The target is the CRISPR-associated endonuclease Cas1 from Mycoplasmopsis synoviae, or a portion of it. Cas1 proteins help insert fragments of foreign DNA into CRISPR arrays.

Target sequence: MAKKVVEIKETEYLFFYLNSLIVKKENNKIVLPLSNIDTILISNPYCTISVPLINAIVSNNINLIICNKDFEPNVQLLSIIPNFDTFKT

Starting binder, a 79-residue miniprotein: SRARRRRLRRILIRLIAILLDAYEHVGRPGDAERLRAYARRRFGRVPDFEVEQIGPPPSERSVRRMARLVRRVRRRLDQ

A model of the two together, with the target as the first chain:
Amino acid sequence: MAKKVVEIKETEYLFFYLNSLIVKKENNKIVLPLSNIDTILISNPYCTISVPLINAIVSNNINLIICNKDFEPNVQLLSIIPNFDTFKT
Amino acid sequence: SRARRRRLRRILIRLIAILLDAYEHVGRPGDAERLRAYARRRFGRVPDFEVEQIGPPPSERSVRRMARLVRRVRRRLDQ
């Protein structure tokens, strides 16, 4: 089953609720189950991300990539707890 | 290092998936096919991830930005 690669292109608030990524901007809400996600790319430098979401991303072995203001990949989230990385090729 | 190269390779494959989806949205099948050919040469396969883009649909500007990002990661991988 193909997993999702998600790109967040706009200034959004990113939250965690009921094992899901919540992407919220004013009157819009998008709900994406974390179990279906392989990678989250945050390409807008002004997004807000909650600490509960960061921990959930790690727990679900999701790749989180954050670009800086020059649209360069600058941050990758790595778990302190060792995990298997051979399944994500 | 070997670990750094593996991480860059994994990142690049996912970025290529995003760029392929963007090329399809803006009606650039020639560029999509060239990128698929690169992926086959470099990685032995074309990425088959389902792509979800949150925000405005792909535009010429956003495609250029993603193509630039892909090129930067490609360069780092080849060092």
């Amino acid at each position: 089953m193909a997993k999702k690669v998600v790109e967040i292109k706009e200034t959004e608030y990113l939250f965690f609720y009921l094992n899901s990524l919540i992407v919220k901007k004013e009157n819009n809400k998008i709900v994406l189950p974390l179990s279906n996600i392989d990678t989250i790319l945050i390409s807008n430098p002004y997004c807000t991300i909650s600490v509960p979401l960061i921990n959930a991303i790690v727990s679900n072995n999701i790749n989180l990539i954050i670009c800086n203001k020059d649209f360069e990949p600058n941050v990758q989230l790595l778990s302190i707890i060792p995990n298997f990385d051979t399944f994500k090729t | 290092s070997r670990a750094r190269r593996r991480r860059l390779r994994r990142i690049l494959i996912r970025l290529i998936a995003i760029l392929l989806d963007a090329y399809e949205h803006v009606g650039r099948p020639g560029d999509a096919e060239r990128l698929r050919a690169y992926a086959r040469r470099r990685f032995g396969r074309v990425p088959d991830f389902e792509v979800e883009q949150i925000g405005p649909p792909p535009s010429e500007r956003s495609v250029r930005r993603m193509a630039r990002l892909v090129r930067r990661v490609r360069r780092r991988l080849d060092q």

The site comprises an exposed strand, running roughly from target Lys4 to Ile8, the sheet beside it, and a loop containing target Phe71, Glu72 and Pro73. The binder lays its own strand along the exposed one, rests helix 1 on the sheet and brings helix 3 up to the loop.

Every structure and binding effect here is computed rather than measured. Each candidate makes one substitution in the parent, the best design so far, and is compared with it.

Is Arg76His, in binder helix 3, likely to strengthen binding?

Result: No, it is probably neutral. Arginine only grazes target Glu72 and Pro73, and histidine makes no lasting contact, so there seems to be little to lose. The parent stays.

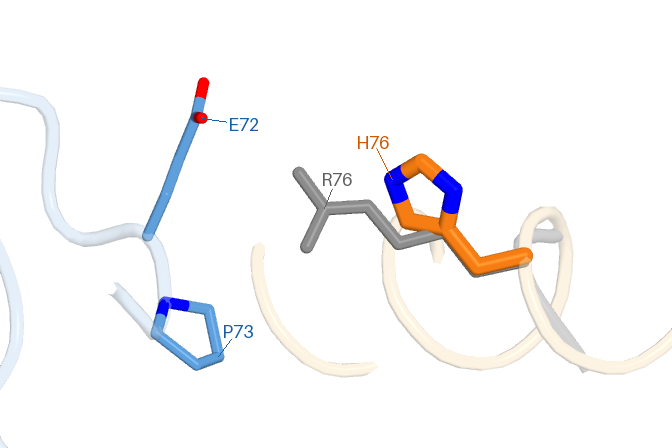
Arg76His beside target Glu72 and Pro73, with the old side chain in gray, the new one in orange and target residues in blue. Throughout, dashed lines are the polar contacts of just the one model drawn; only those that persist from model to model count as bonds in the text.

Does Arg14Gln, in binder helix 1, weaken or strengthen binding?

Result: It is predicted to weaken it greatly. Arginine lies against target Val5 and Thr39, hydrogen-bonds to Thr39 and forms a salt bridge with Asp38. Glutamine keeps the packing and hydrogen-bonds to target Asp38, Thr39 and Asn63, but has no charge. Binder Arg10 picks up the salt bridge, yet neither this nor the hydrogen bonds appear to replace a positive charge at position 14.

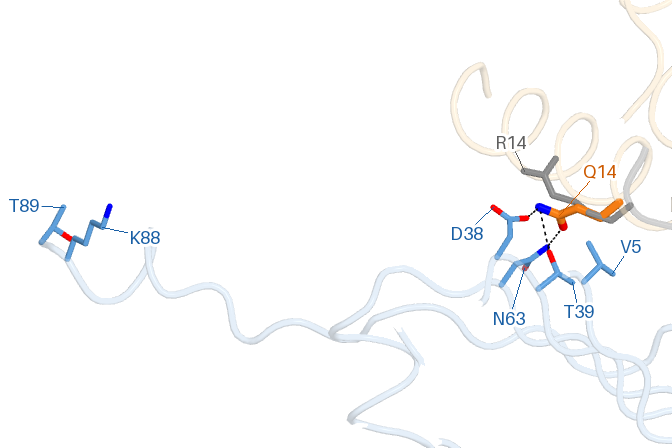
Arg14Gln with target Val5, Asp38, Thr39 and Asn63.

How does Met66Pro, in binder helix 3, alter the interaction?

Result: The modelled interaction is essentially unaltered. Methionine's contact with target Phe71 disappears, while binder Leu69 gains one with target Cys67. Proline usually strains a helix, but no net cost shows here. The parent is unchanged.

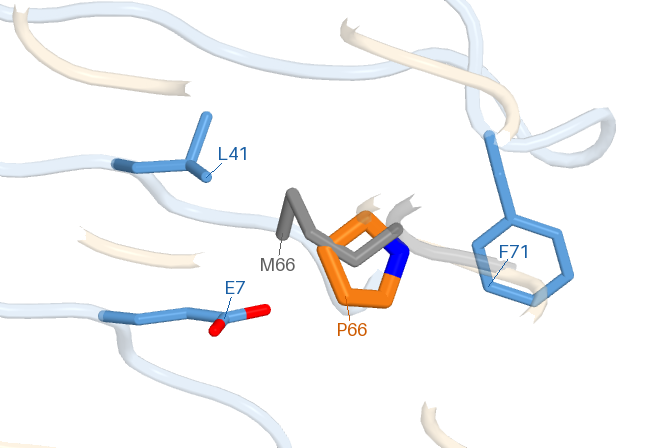
Met66Pro with target Glu7, Leu41 and Phe71.

What verdict would you give Glu50Lys, in the binder's strand?

Result: Neutral; predicted binding is flat. Both residues lie against target Lys4 and make backbone hydrogen bonds with Lys3 and Val5. Those bonds need no particular side chain, which may be why reversing the charge is tolerated. Glutamate stays.

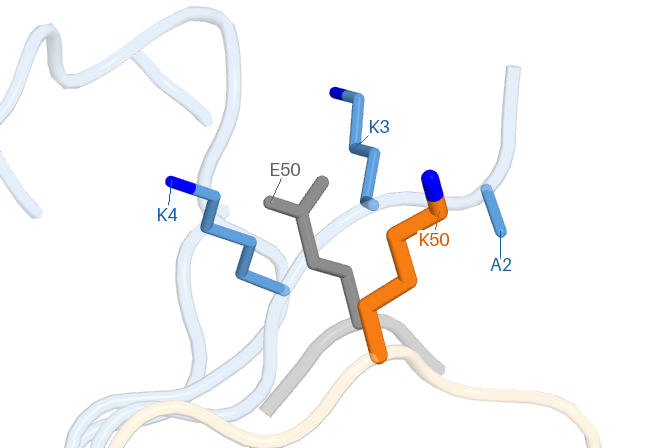
Glu50Lys with target Ala2, Lys3 and Lys4.

Is there any binding penalty from Glu52Val, further along that strand?

Result: None; the prediction is a bonus. Glutamate forms a salt bridge with target Lys4 and touches Val6. Valine nestles against both and preserves the backbone hydrogen bonds to target Val5 and Glu7, while binder Glu50 takes over the salt bridge. Valine's branched, nonpolar side chain probably suits both the strand conformation and the hydrocarbon of its neighbours. This candidate becomes the parent.

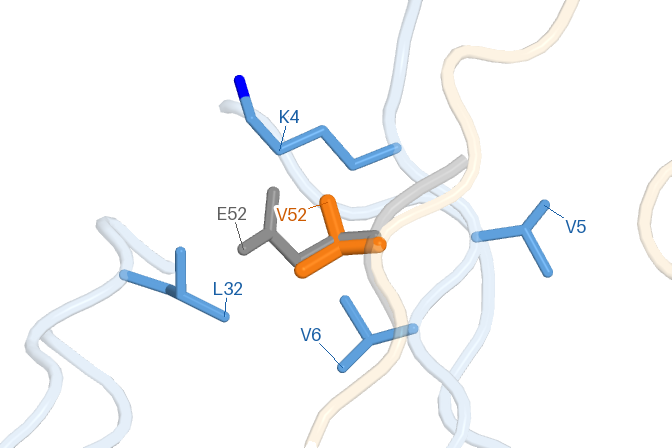
Glu52Val with target Lys4, Val5, Val6 and Leu32.

Does Arg14Met strengthen the binder's hold on the target?

Result: No, computed binding gets weaker. Methionine still covers target Val5 and Thr39 but cannot pair with Asp38. Binder Arg10 again steps in, and binder Ile18 loses touch with target Leu41. Both uncharged replacements keep the packing and still fare worse, which suggests that the charge matters. Arg14 stays.

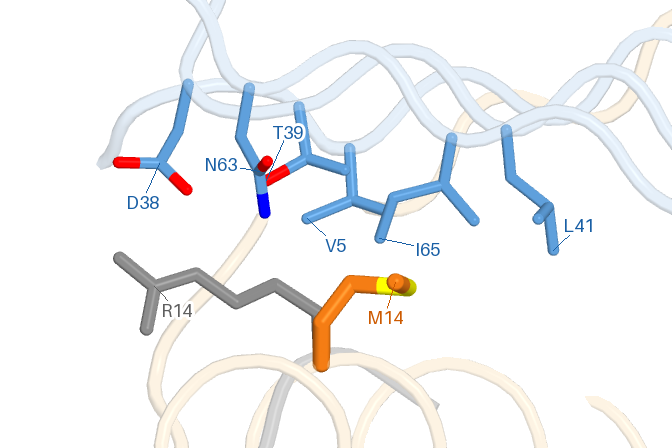
Arg14Met with target Val5, Asp38, Thr39 and Leu41.

Is Leu69Gln, in binder helix 3, likely to strengthen binding?

Result: Yes, likely. In the parent, leucine touches target Phe71 and Pro73; glutamine reaches Glu72 as well. Over in helix 1, binder Arg7 settles against target Leu78 and binder Arg10 hydrogen-bonds to target Asn63. The gain may therefore reflect a small adjustment of the whole binder as much as any local contact. The new parent carries Val52 and Gln69.

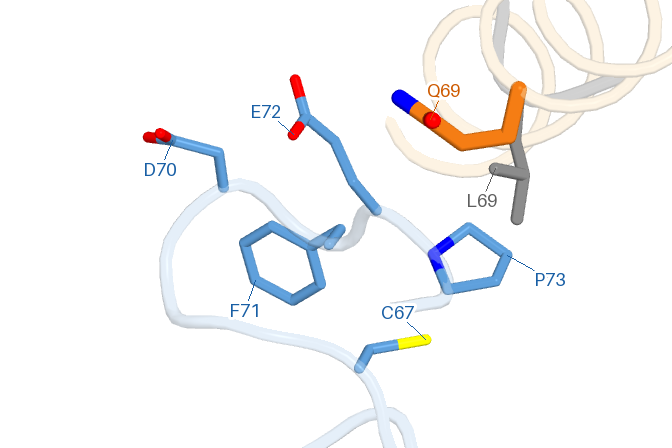
Leu69Gln with target Phe71, Glu72 and Pro73.

Does Gln69Met weaken or strengthen binding?

Result: Neither; it is predicted to hold steady. Methionine keeps target Phe71 and Pro73 and trades Glu72 for Cys67, while binder Ile54 loses contact with target Val6. Neither a polar tip nor contact with Glu72 seems necessary at position 69. Glutamine remains.

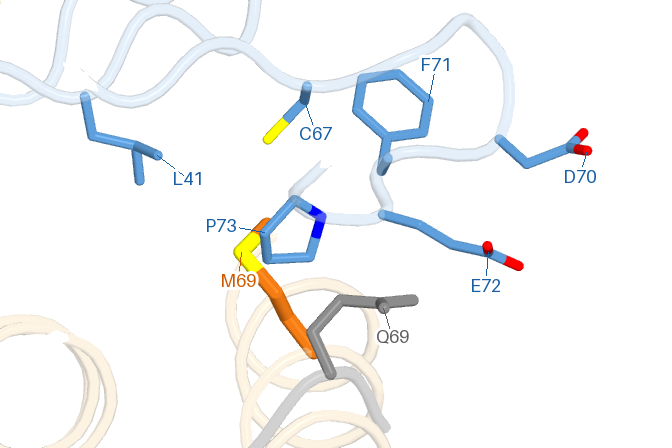
Gln69Met with target Cys67, Phe71, Glu72 and Pro73.

How does Asp48Glu, in the loop before the binder's strand, alter the interaction?

Result: It is expected to leave the interaction as it is. Both acidic residues merely brush target Ala2, and the extra length finds no new partner. The parent stands.

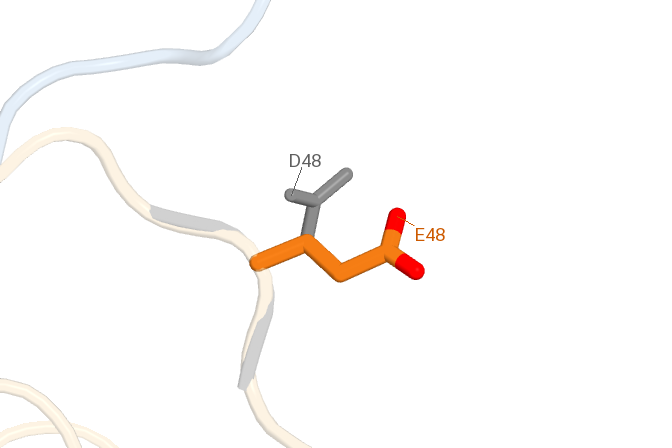
Asp48Glu, with no target residue close enough to be drawn.

What verdict would you give Arg72Lys, in binder helix 3?

Result: Neutral; modelled binding is level. Lysine gives up arginine's packing against target Glu72 but keeps the salt bridge to it, so either positive side chain appears to serve. The hydrogen bond from binder Arg10 to target Asn63 also goes, without evident cost. Arginine is retained.

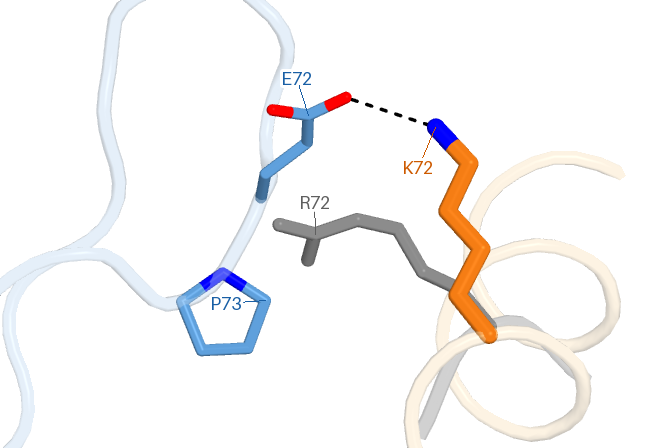
Binder Arg72Lys with target Glu72 and Pro73.

Is there any binding penalty from Glu50Lys in the present parent?

Result: None is predicted, and no bonus either. This time the substitution removes a salt bridge, the one Glu50 now makes with target Lys4. The packing against Lys4 and the backbone bonds to target Lys3 and Val5 survive, suggesting that the bridge adds little. The parent stays.

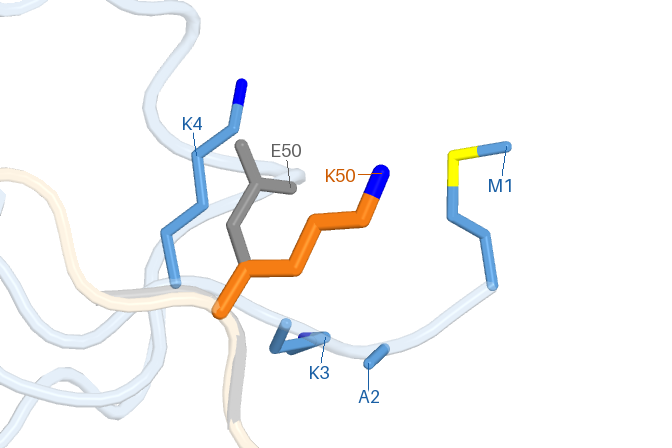
Glu50Lys with target Met1, Ala2, Lys3 and Lys4.

Does Ile11Phe, in binder helix 1, strengthen binding?

Result: No, predicted binding stays about the same. The larger ring keeps isoleucine's contact with target Ile65 and extends to Pro73, but binder Ile18 loses target Leu41. The gain and loss may offset each other, and isoleucine is kept.

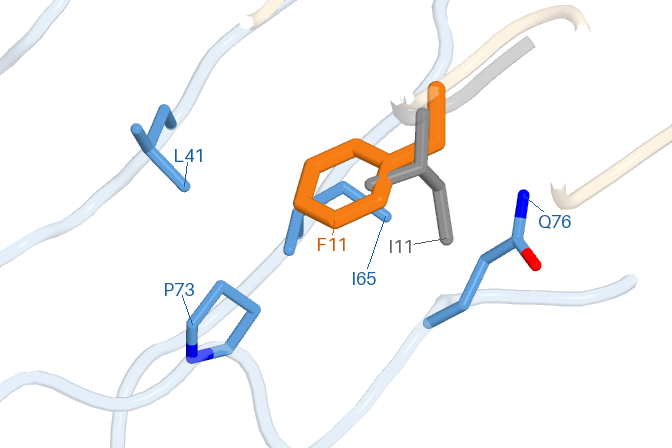
Ile11Phe with target Leu41, Ile65, Pro73 and Gln76.

Is Gln69Asp likely to strengthen binding?

Result: No, it is probably neutral. The shorter aspartate touches only target Pro73, letting go of Phe71 and Glu72. Binder Arg68 gains a hydrogen bond to the backbone of target Asp70, while binder Arg10 loses its bond to target Asn63. Glutamine stays, but since methionine and aspartate both match it, the contacts do not explain its advantage over leucine.

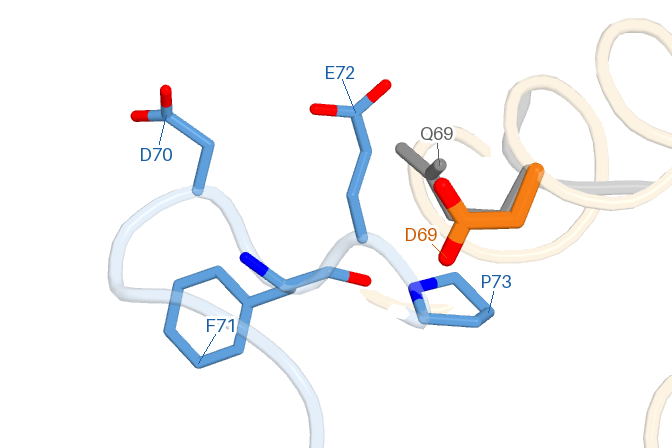
Gln69Asp with target Asp70, Phe71, Glu72 and Pro73.

Does Val46Ala, in a binder loop, weaken or strengthen binding?

Result: Neither; computed binding is steady. Valine has no persistent contact with the target, nor does alanine, so trimming this side chain takes nothing from the interface. The parent is unchanged.

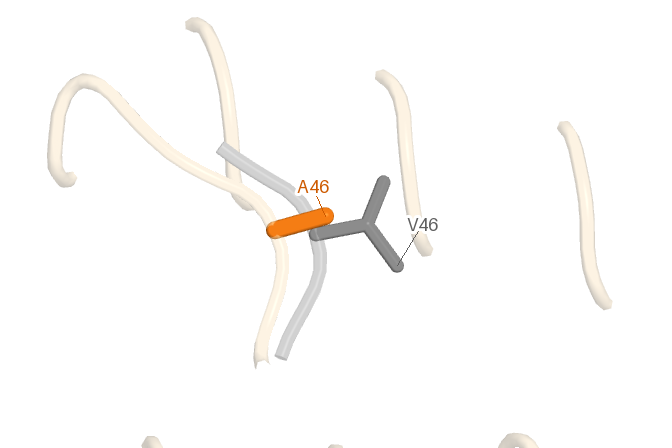
Val46Ala, with no target residue near enough to be shown.

How does Arg7Lys, in binder helix 1, alter the interaction?

Result: The predicted interaction is diminished. Arginine rests against target Leu78, whereas lysine only skims Leu78 and Gln76. The charge is the same, so the loss probably comes from shape: arginine's longer side chain and flat guanidinium group offer more surface to the leucine. Arg7 stays.

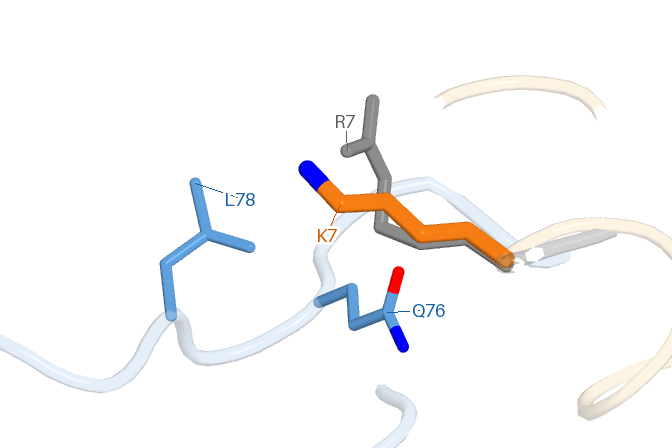
Arg7Lys with target Gln76 and Leu78.

What verdict would you give Glu50Ala?

Result: Neutral; binding is expected to be flat. Alanine drops the salt bridge with target Lys4 but still touches that residue and keeps the backbone bonds to Lys3 and Val5. Binder Arg10 again loses its bond to target Asn63. With acidic, basic and small residues all comparable, position 50 seems to contribute mainly through its backbone. The parent stands.

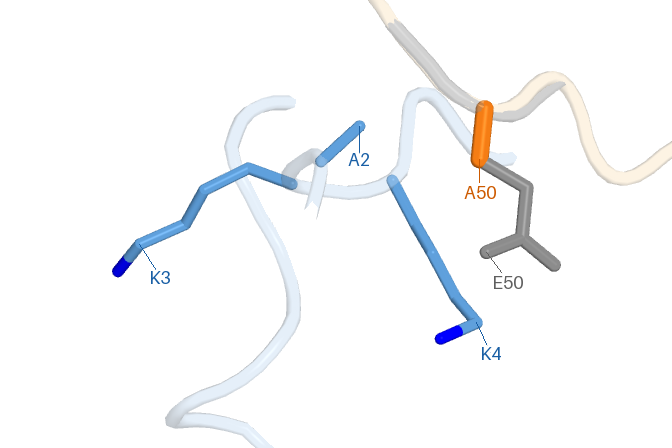
Glu50Ala with target Ala2, Lys3 and Lys4.

Is there any binding penalty from Phe49Glu, just before the binder's strand?

Result: Yes, a large one is predicted. The phenyl ring lies against target Lys3, Val5 and Asp38, and glutamate keeps only Val5. Binder Ile11 gains target Gln76, but binder Arg10 and Ile54 lose target Asn63 and Val6, respectively. The likely causes are the loss of a broad nonpolar surface and the arrival of a negative charge near Asp38. Phe49 stays.

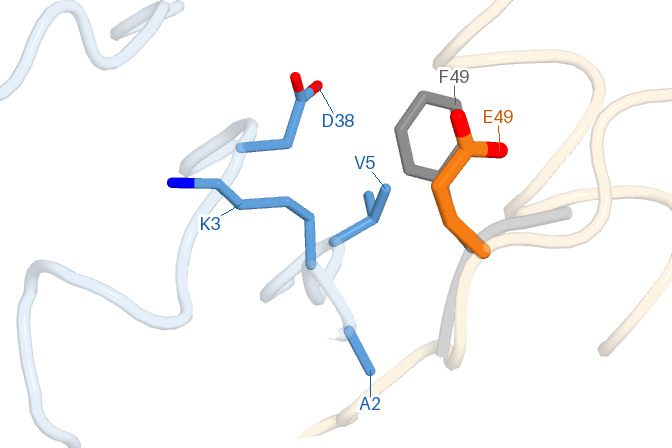
Phe49Glu with target Ala2, Lys3, Val5 and Asp38.

Does Val52Ile strengthen binding?

Result: No, modelled binding stays about the same. Isoleucine reproduces valine's contacts with target Lys4 and Val6 and its backbone bonds to Val5 and Glu7. This fits the idea that a branched, nonpolar residue suits the position, with nothing gained from an extra carbon. Valine remains.

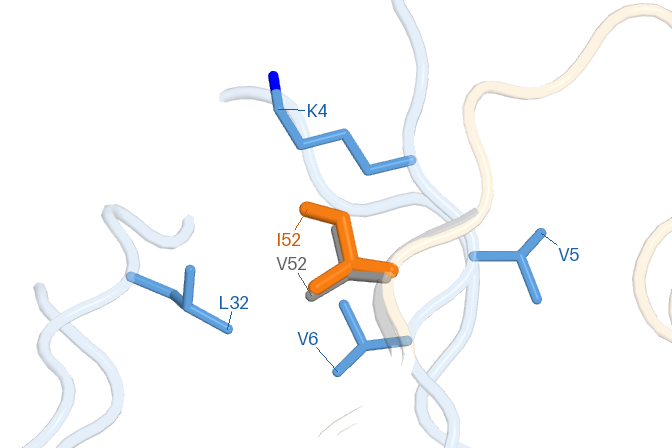
Val52Ile with target Lys4, Val5, Val6 and Leu32.

Is Met66Ile likely to strengthen binding?

Result: No, it probably weakens it. In this parent, methionine makes only glancing contact with target Glu7 and Leu41, and isoleucine just brushes Glu7. The clearer losses lie elsewhere: binder Ile18 parts from target Glu7, and binder Ile54 from target Val6 and Val23. The binder may sit differently, but the contacts do not explain why isoleucine costs something when proline, in an earlier parent, does not. Met66 stays.

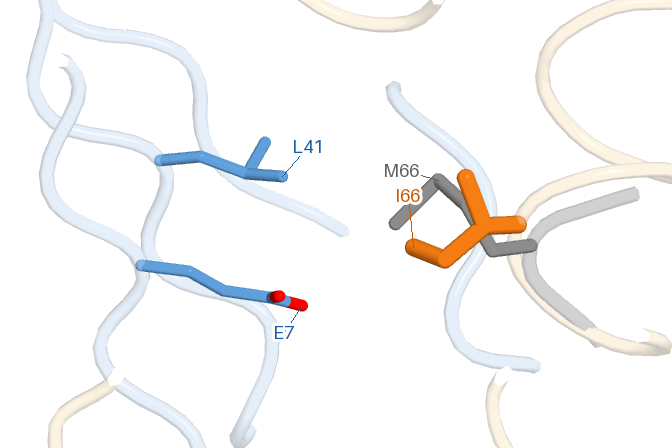
Met66Ile with target Glu7 and Leu41.

The best design overall carries Glu52Val and Leu69Gln. It is predicted to bind far better than the starting design, and its interface is modelled with confidence.

Final binder sequence: SRARRRRLRRILIRLIAILLDAYEHVGRPGDAERLRAYARRRFGRVPDFEVVQIGPPPSERSVRRMARQVRRVRRRLDQ

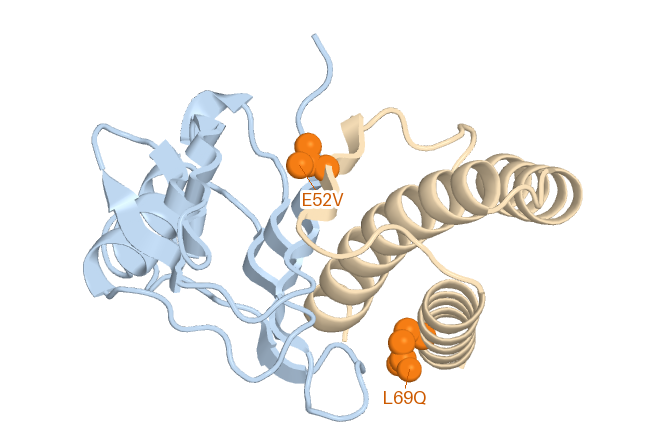
The final complex, with the target in pale blue, the binder in pale orange and the side chains changed by Glu52Val and Leu69Gln as orange spheres.

What does this target want from a binder? The predictions favor a strand that pairs with its exposed edge, with binder positions 50, 52 and 54 making backbone hydrogen bonds to target Lys3, Val5, Glu7 and Lys9. Position 52 does best with valine or isoleucine against target Lys4 and Val6, while position 50 accepts varied side chains. Binder Ile54 and Ile18 supply further nonpolar contact, although neither is tested by substitution.

The most sensitive positions meet at target Val5 and Asp38. There the predictions favor arginine at binder position 14, providing both packing and a salt bridge, and a large nonpolar side chain, phenylalanine, at 49. They also prefer arginine to lysine at binder position 7, against target Leu78, and accept isoleucine or phenylalanine at 11, against target Ile65.

The target's Phe71 to Pro73 loop is more permissive. Glutamine at binder position 69 improves on leucine in the models, with methionine and aspartate comparable to glutamine, and either arginine or lysine at binder position 72 pairs with target Glu72.

The predictions argue against removing the charge at binder position 14, putting an acid at 49, shortening Arg7 to lysine or placing isoleucine at 66. The substitutions tried at the fringe, at binder positions 46, 48 and 76, offer no expected gain.